Student: What is the target, and where is the site?

Tutor: It is a GIY-YIG domain-containing protein from candidate-phyla bacteria. The site combines its largely helical C-terminal stretch with a strand, another helix and nearby loops. Every structure and binding outcome here is predicted, not measured.

Student: The target sequence is: MYYVYLLVSLKTKELYIGYTNNLEKRLGAHNTNKSYSTKNKGPWIVVYCEMYKSKEDAKIREHRLKNYGQALNELKKRITGSLSLANLVREEVYKFGT

The starting antibody Fv is: VH: QLQLQESGPGLVKPSETLTLTCTVSGGSMSLFLGFEVWIRQPPGKGLEWIGHILARSAPVYNPSLKSRVTVSVDTSKNQFSLKLNSVAATDTALYYCARGPRPTSKSSKPIWGQGTLVTVSS VL: QSALTQPASVSGSPGQSITISCTGTSSDARLLKYVSWYQQHPGKAPELMIYKVSNRASGVSDRFSGSKSGNTASLTISGLQAEDEADYYCSSVNDDLQLVFGGGTKLTVL

Modelled complex:
């Protein structure tokens, strides 16, 4: 199985779009600063994931999400609750410590 | 009702590793969400944050302890843990585990364990 | 030393109002974006009283209020009562999601 995924930085609120055949391992790499593109912007959480049997279908989807604003905007409309999850998670810290 | 209980040694020798476990009861730990926190309080002194794990992301640590500390979660055992390497007398403290409030509940409050005293002595 | 400074002690008589301050440094100006306050009675775990500057936690009396001005947050306790005698800690979270506690303030009810 091949995955196209969206991360939200709990630190910066930035989105990251990625592709992998092992989501758990790849998220671990992002959160241990072993990934150059997300280094020093952790912690990251997954807010959306798509699964494909075809590697090529997943790569085409990743490319479209990264490079075509309309594709990303249409996805965002479907996942507004999931995108707000990072704010809810940050609120746990603020309610605990702030 | 969800409850936290710290467990581990009450006495640790200098230079050894302190390991504490926090057991969650009265509910399950989420696979994807959660806010697990370790705090300590030296006798007669103030609260010091050690580190935490938020939403199963990478741990965040107090910079003064970062080189010696590891925090981890084991959802299958309903536990989260603290490991502190190379302890010294200054690590003598009451150690608390805590859990952040549920993100979906406005009335939810943080939950603290009762604390466990750890003395570092020869 | 904590980046959040509190007075070591404050005191008041029953029925009075008292204020406990929590001040950040200028280098940590974002540190006090939000502030929480904890009450700790002897031998007990801390209990959250105020979060996000001014929101009372569930079950907390409206005698407790929080505010902030510049780099200083304040906890105000009106109608002071004997059971308010405790240690009080402010805390905050910086942009790196690091949690900071103030040094604590001992409140004595005379």
């Amino acid at each position: 199985m091949y995955y196209v995924y969206l991360l939200v930085s709990l630190k910066t609120k930035e989105l990251y779009i990625g592709y992998t055949n092992n989501l758990e391992k790849r998220l671990g790499a992002h959160n241990t600063n072993k990934s150059y593109s997300t280094k020093n912007k952790g912690p990251w959480i997954v807010v959306y994931c798509e699964m494909y049997k075809s590697k090529e279908d997943a790569k085409i989807r990743e490319h479209r999400l990264k490079n075509y604003g309309q594709a990303l905007n249409e996805l965002k409309k479907r996942i507004t609750g999931s995108l707000s999850l990072a704010n809810l998670v940050r609120e746990e810290v603020y309610k605990f410590g702030t | 009702q969800l409850q936290l209980q710290e467990s581990g040694p009450g006495l640790v020798k200098p230079s050894e590793t302190l390991t504490l476990t926090c057991t969650v009861s009265g509910g399950s730990m989420s696979l994807f969400l959660g806010f697990e926190v370790w705090i300590r309080q030296p006798p007669g002194k103030g609260l010091e944050w050690i580190g935490h794990i938020l939403a199963r992301s990478a741990p965040v640590y107090n910079p003064s302890l970062k080189s010696r500390v590891t925090v981890s979660v084991d959802t299958s055992k309903n536990q989260f843990s603290l490991k502190l390497n190379s302890v010294a007398a200054t690590d003598t403290a009451l150690y608390y585990c805590a859990r952040g409030p549920r993100p979906t509940s406005k009335s939810s409050k943080p939950i603290w364990g009762q604390g466990t005293l750890v003395t570092v002595s020869s | 030393q904590s980046a959040l400074t509190q007075p070591a002690s404050v005191s008041g008589s029953p029925g009075q109002s008292i204020t406990i301050s929590c001040t950040g440094t200028s280098s940590d100006a974002r540190l006090l974006k939000y502030v929480s306050w904890y009450q700790q009675h002897p031998g007990k775990a801390p209990e959250l009283m105020i979060y996000k500057v001014s929101n009372r936690a569930s079950g907390v009396s409206d005698r407790f209020s929080g505010s902030k001005s510049g780099n200083t947050a304040s906890l105000t306790i009106s109608g002071l009562q004997a059971e308010d005698e405790a240690d009080y800690y402010c805390s905050s979270v910086n942009d790196d999601l690091q949690l900071v506690f103030g040094g604590g303030t001992k409140l004595t009810v005379l």

Tutor: Numbering runs sequentially along each chain. Antibody residues are marked heavy or light; all others are the target's. The starting design has no reliably predicted placement.

Student: After light Tyr51Phe, how well does this antibody bind?

Tutor: It is predicted to bind about as well as before, so the start remains the running best. This framework ring loses its hydroxyl, but the placement stays too uncertain to assign contacts.

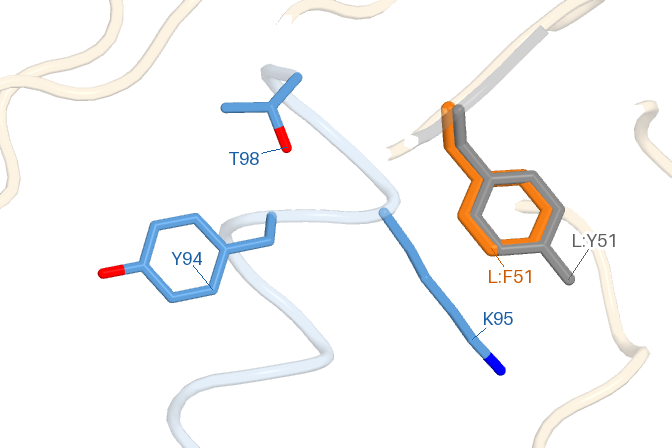
Light Tyr51Phe, old side chain gray and new orange, with target Tyr94, Lys95 and Thr98 in blue. The close-ups each come from a single predicted structure, whose polar contacts are dashed; the text counts only contacts that most of the models share.

Student: Is the mutant with heavy Arg99Lys and light Leu97Val/Leu99Phe predicted to bind more strongly?

Tutor: No, it appears comparable and is dropped. The replacements preserve charge in CDR-H3 and hydrophobic character in CDR-L3, and the docking remains unresolved.

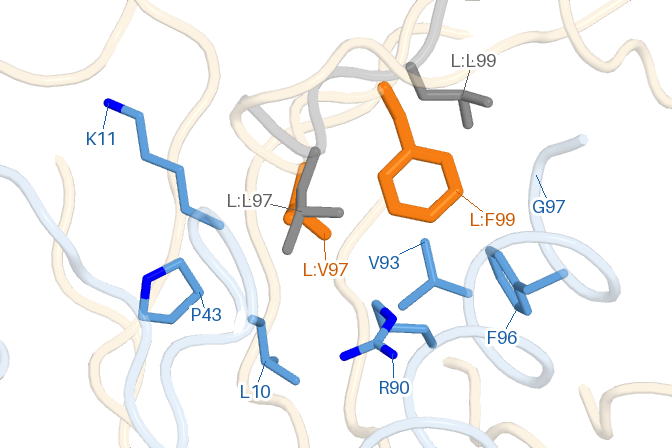
Light Leu97Val/Leu99Phe with target Leu10, Pro43, Val93 and Phe96.

Student: Heavy Arg56Leu: good idea or bad idea for binding?

Tutor: Good idea: predicted affinity rises, making this the running best. The antibody now has a credible placement, yet this CDR-H2 leucine makes no consistent target contact. Removing the positive charge may help, but contacts don't explain the gain.

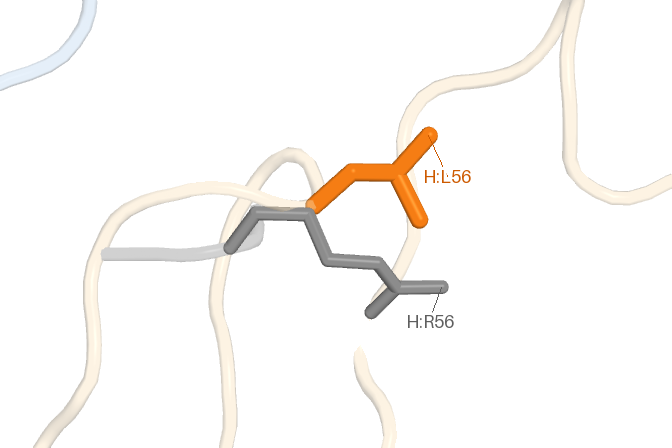
Heavy Arg56Leu, with no target residue close enough to draw.

Student: What is the expected binding outcome of heavy Leu33Thr?

Tutor: Improved binding is expected, and the replacement stays. In CDR-H1, threonine keeps leucine's packing against Leu85, Leu88 and Val89 and adds a hydrogen bond to Glu92, though heavy Leu54 loses Val93. A methyl plus a hydroxyl plausibly suits a hydrophobic patch bordered by an acid.

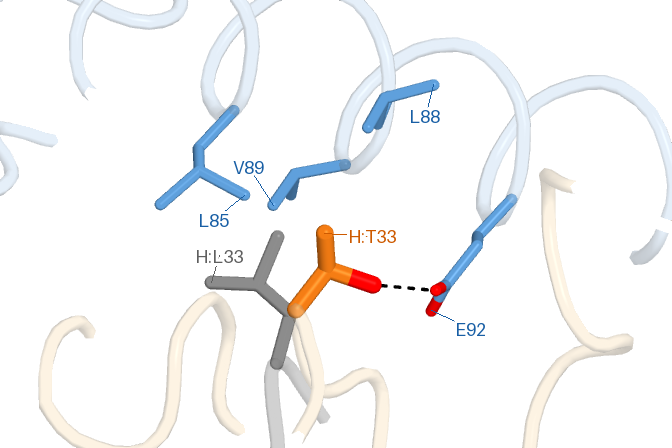
Heavy Leu33Thr with target Leu85, Leu88, Val89 and Glu92.

Student: Tell me what heavy Phe35Arg/Ala98Tyr with light Tyr51Asn does to affinity.

Tutor: It lowers predicted affinity, so the running best stands. In CDR-H1, heavy Arg35 forms a salt bridge with Glu92 but gives up a backbone hydrogen bond to it and packing against Val93 and Phe96. Heavy Tyr98 in CDR-H3 loses alanine's contact with Phe96, and light Asn51 only grazes Lys95, where tyrosine rests. The whole antibody shifts too, so no single replacement can be blamed.

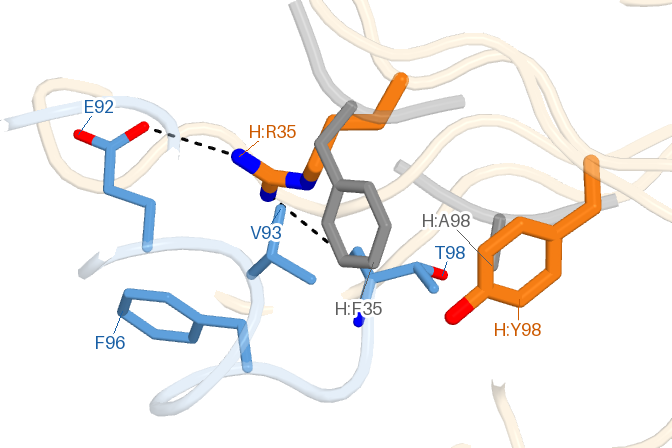
Heavy Phe35Arg/Ala98Tyr with target Glu92, Val93, Phe96 and Thr98.

Student: After heavy Phe35Tyr/Ala58Trp with light Val35Tyr, how well does it bind?

Tutor: Less well, by prediction, so it is discarded. Heavy Tyr35 keeps its packing but loses the backbone bond to Glu92, while light Tyr35 in CDR-L1 retains a backbone bond with Thr98. Heavy Trp58 in CDR-H2 presses against Asn31, Pro43, Trp44 and Ile45, which alanine only brushes, and heavy Val60 loses Pro43. Added contact is no guarantee of improvement.

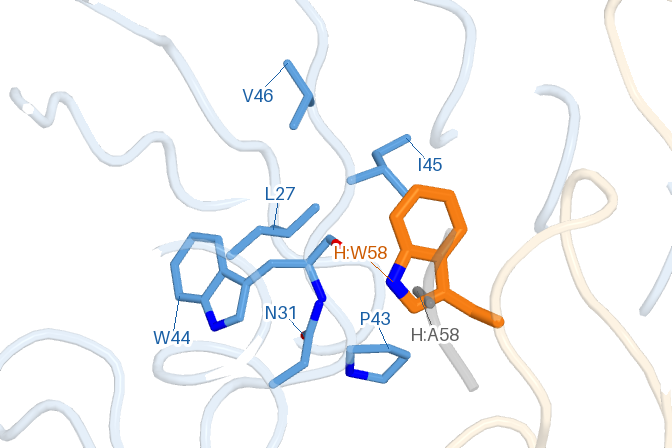
Heavy Ala58Trp with target Asn31, Pro43, Trp44 and Ile45.

Student: Is heavy Pro103Ala with light Leu97Phe predicted to bind more strongly?

Tutor: Yes, it appears to, and becomes the running best. Light Phe97 keeps Leu10 and Pro43 and also reaches Arg90 and Val93. Heavy Ala103 in CDR-H3 stays against Leu88 and trades packing on Glu92 for a backbone hydrogen bond, while heavy Pro101 gains Phe96. The larger ring, the freed backbone NH, or both may be responsible.

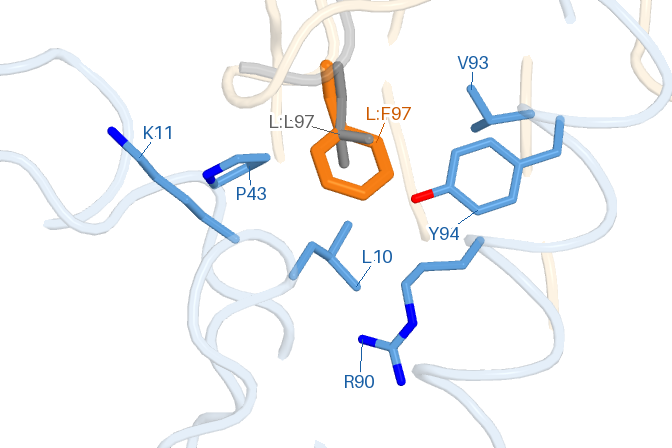
Light Leu97Phe with target Leu10, Pro43, Arg90 and Val93.

Student: What is the expected outcome of heavy Thr104Arg?

Tutor: Predicted binding is about unchanged, so threonine stays. This CDR-H3 arginine lies against Leu88, which threonine hardly reaches, but heavy Thr33 loses its packing on Glu92. The effects may cancel.

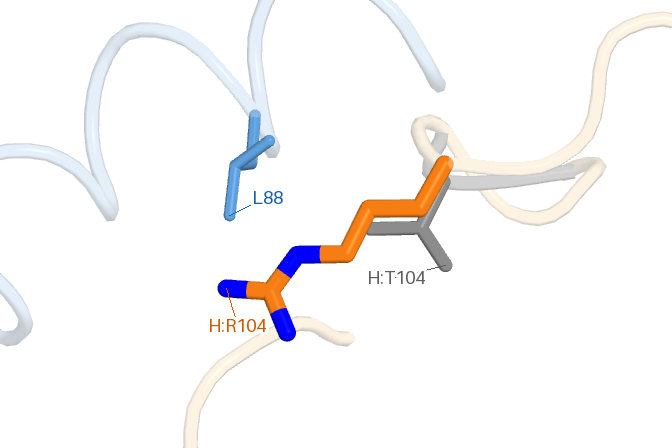
Heavy Thr104Arg with target Leu88.

Student: Tell me what heavy Val37Tyr with light Val35Tyr does to affinity.

Tutor: It lowers predicted affinity sharply, and both valines stay. Heavy Tyr37 in CDR-H1 still meets Phe96, and light Tyr35 still skims Thr98, but heavy Thr33 loses Leu88 and Glu92, hydrogen bond included. The extra bulk may disturb the neighbouring fit.

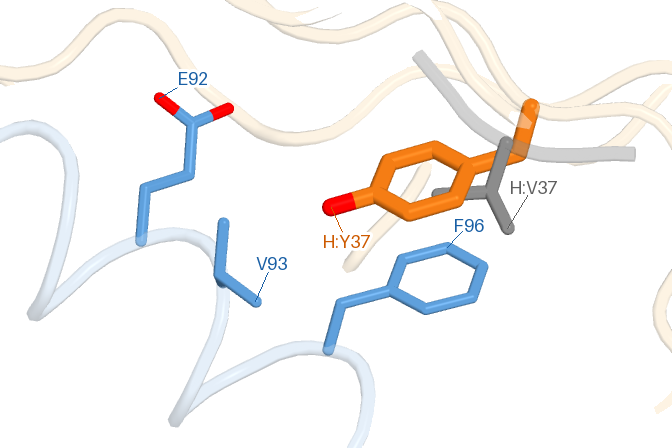
Heavy Val37Tyr with target Glu92, Val93 and Phe96.

Student: After heavy Phe32Met with light Phe97Val, how well does it bind?

Tutor: Modelled binding is weaker, so neither is kept. Neither side chain at heavy position 32, in CDR-H1, holds a contact here. Light Val97 keeps Leu10 and Pro43 but loses Arg90 and Val93, suggesting without proving that the ring's reach matters.

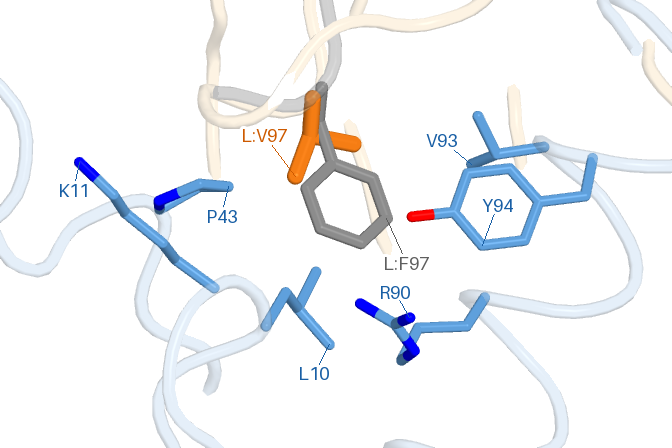
Light Phe97Val with target Leu10, Pro43, Arg90 and Val93.

Student: Is the heavy Thr33Leu/Pro101Gly mutant predicted to bind more strongly?

Tutor: No, it is predicted to bind more weakly and is set aside. Heavy Leu33 keeps threonine's packing, but its side chain cannot hydrogen-bond to Glu92. Heavy Gly101 loses proline's contacts with Lys95 and Phe96 and may loosen CDR-H3. Either loss could count.

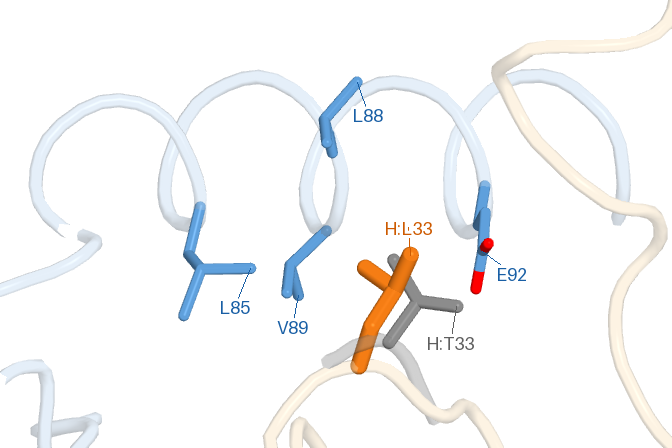
Heavy Thr33Leu with target Leu85, Leu88, Val89 and Glu92.

Student: Heavy Ala58Gly: good idea or bad idea?

Tutor: Bad idea: computed binding drops steeply, so alanine stays. Its faint contacts with Asn31 and Pro43 through Ile45 vanish. Heavy Leu56 and heavy Ser57 gain contacts nearby, while heavy Thr33 loses Leu85 and Glu92. Glycine's flexibility may let CDR-H2 rearrange at CDR-H1's expense.

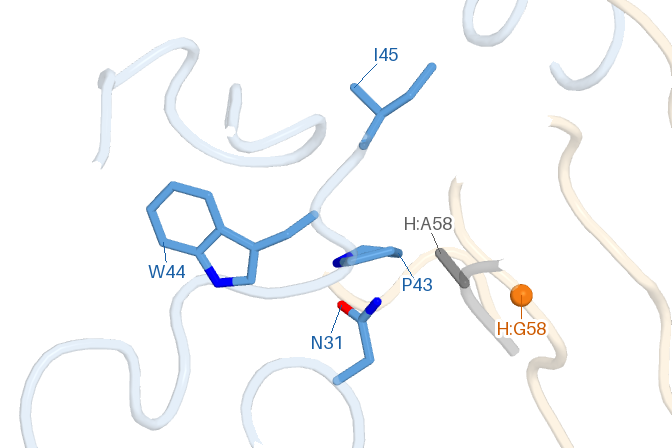
Heavy Ala58Gly with target Asn31, Pro43, Trp44 and Ile45.

Student: What is the expected outcome of heavy Ala55Gly?

Tutor: Binding is expected to hold steady, and the running best is unchanged. Alanine in CDR-H2 rests on Ile45, whereas glycine only brushes Ile45 and Val89, so this methyl seems dispensable.

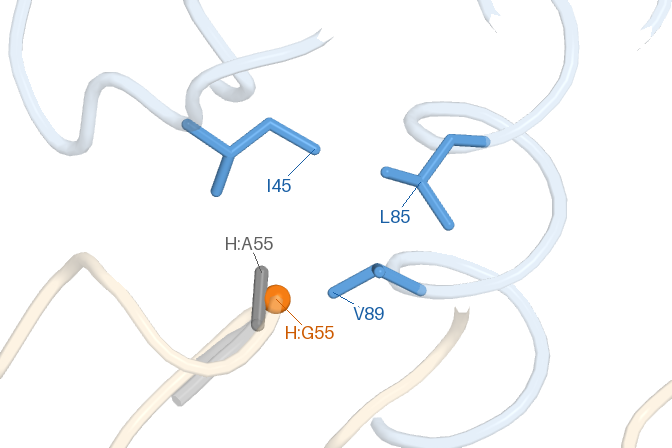
Heavy Ala55Gly with target Ile45, Leu85 and Val89.

Student: Tell me what heavy Phe35Arg alone does to affinity.

Tutor: It greatly lowers predicted affinity and is rejected. Phenylalanine sits against Glu92, Val93 and Phe96; with arginine, the antibody cannot be placed reliably. Burying a charge in this largely hydrophobic spot is probably costly.

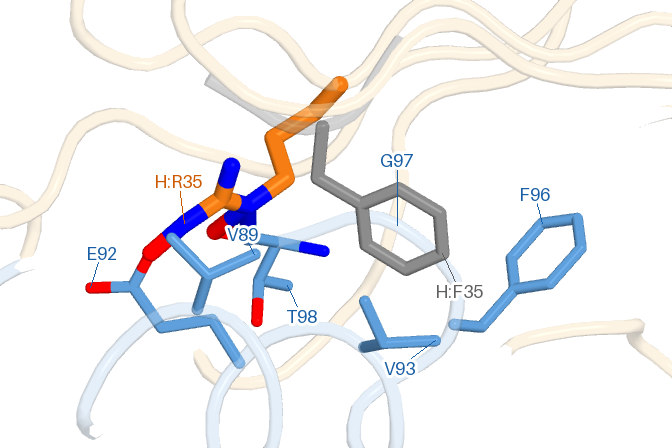
Heavy Phe35Arg with target Glu92, Val93 and Phe96.

Student: After heavy Phe35Leu/Pro59Ile with light Leu99Gly, how well does it bind?

Tutor: Better than before, by prediction, and all three are kept. Heavy Leu35 preserves phenylalanine's packing and restores the backbone bond to Glu92. Heavy Ile59 in CDR-H2, like proline, has no stable contact. Light Gly99 gives up Phe96 and Gly97, while heavy Trp49 and heavy His52 engage Thr98, perhaps using the vacated room. Heavy Thr33 loses packing on Leu88 and Glu92. The replacements' contributions cannot be separated.

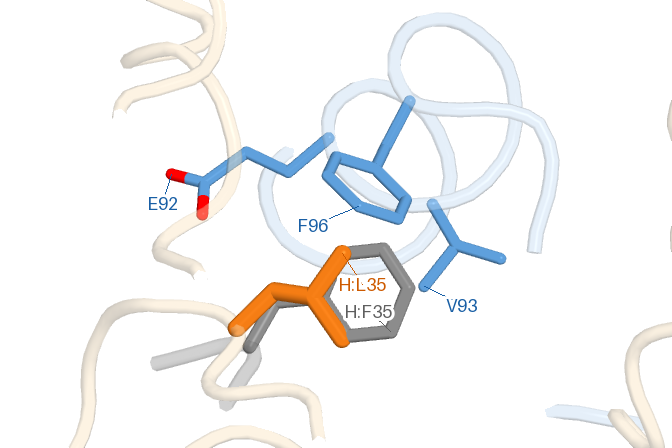
Heavy Phe35Leu with target Glu92, Val93 and Phe96.

Student: Which design is best overall?

Tutor: That one, carrying heavy Leu33Thr/Phe35Leu/Arg56Leu/Pro59Ile/Pro103Ala and light Leu97Phe/Leu99Gly. It is predicted to bind far better than the start, with a confidently modelled interface.

Its sequence is: VH: QLQLQESGPGLVKPSETLTLTCTVSGGSMSLFTGLEVWIRQPPGKGLEWIGHILALSAIVYNPSLKSRVTVSVDTSKNQFSLKLNSVAATDTALYYCARGPRATSKSSKPIWGQGTLVTVSS VL: QSALTQPASVSGSPGQSITISCTGTSSDARLLKYVSWYQQHPGKAPELMIYKVSNRASGVSDRFSGSKSGNTASLTISGLQAEDEADYYCSSVNDDFQGVFGGGTKLTVL

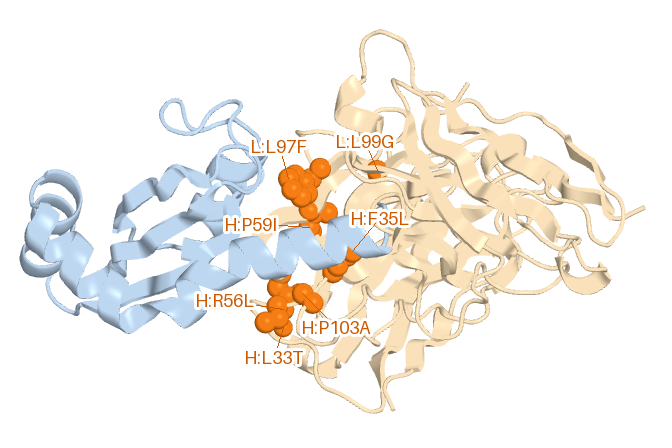
The final complex, target pale blue and antibody pale orange, with side chains that differ from the start as orange spheres.

Student: What does this target want from a binder?

Tutor: The predictions favor a hydrophobic pocket around Phe96, lined by heavy Leu35, Val37, Ile39, Ala98, Pro101, Pro110 and Trp112, plus light Tyr38. A second patch, including Leu10, Pro43 and Val93, appears to suit a large ring like light Phe97.

Polar contacts complete the fit. Light Ser36, light Tyr38, light Ser91 and heavy His52 hydrogen-bond to the backbone from Lys95 to Thr98, while light Lys52 pairs with Glu91 and light Asp96 with Lys11. Glu92 seems to reward neutral hydrogen-bond donors: heavy Thr33 along the way, and heavy Leu35's backbone in the final design.

The predictions also favor leucine over arginine at heavy position 56, and leucine or phenylalanine at heavy 35. They argue against arginine at heavy 35 and glycine at heavy 58. From combined replacements only, they also discourage extra bulk at heavy 37, 58 and 98 or light 35, and shrinking heavy Pro101 or light Phe97.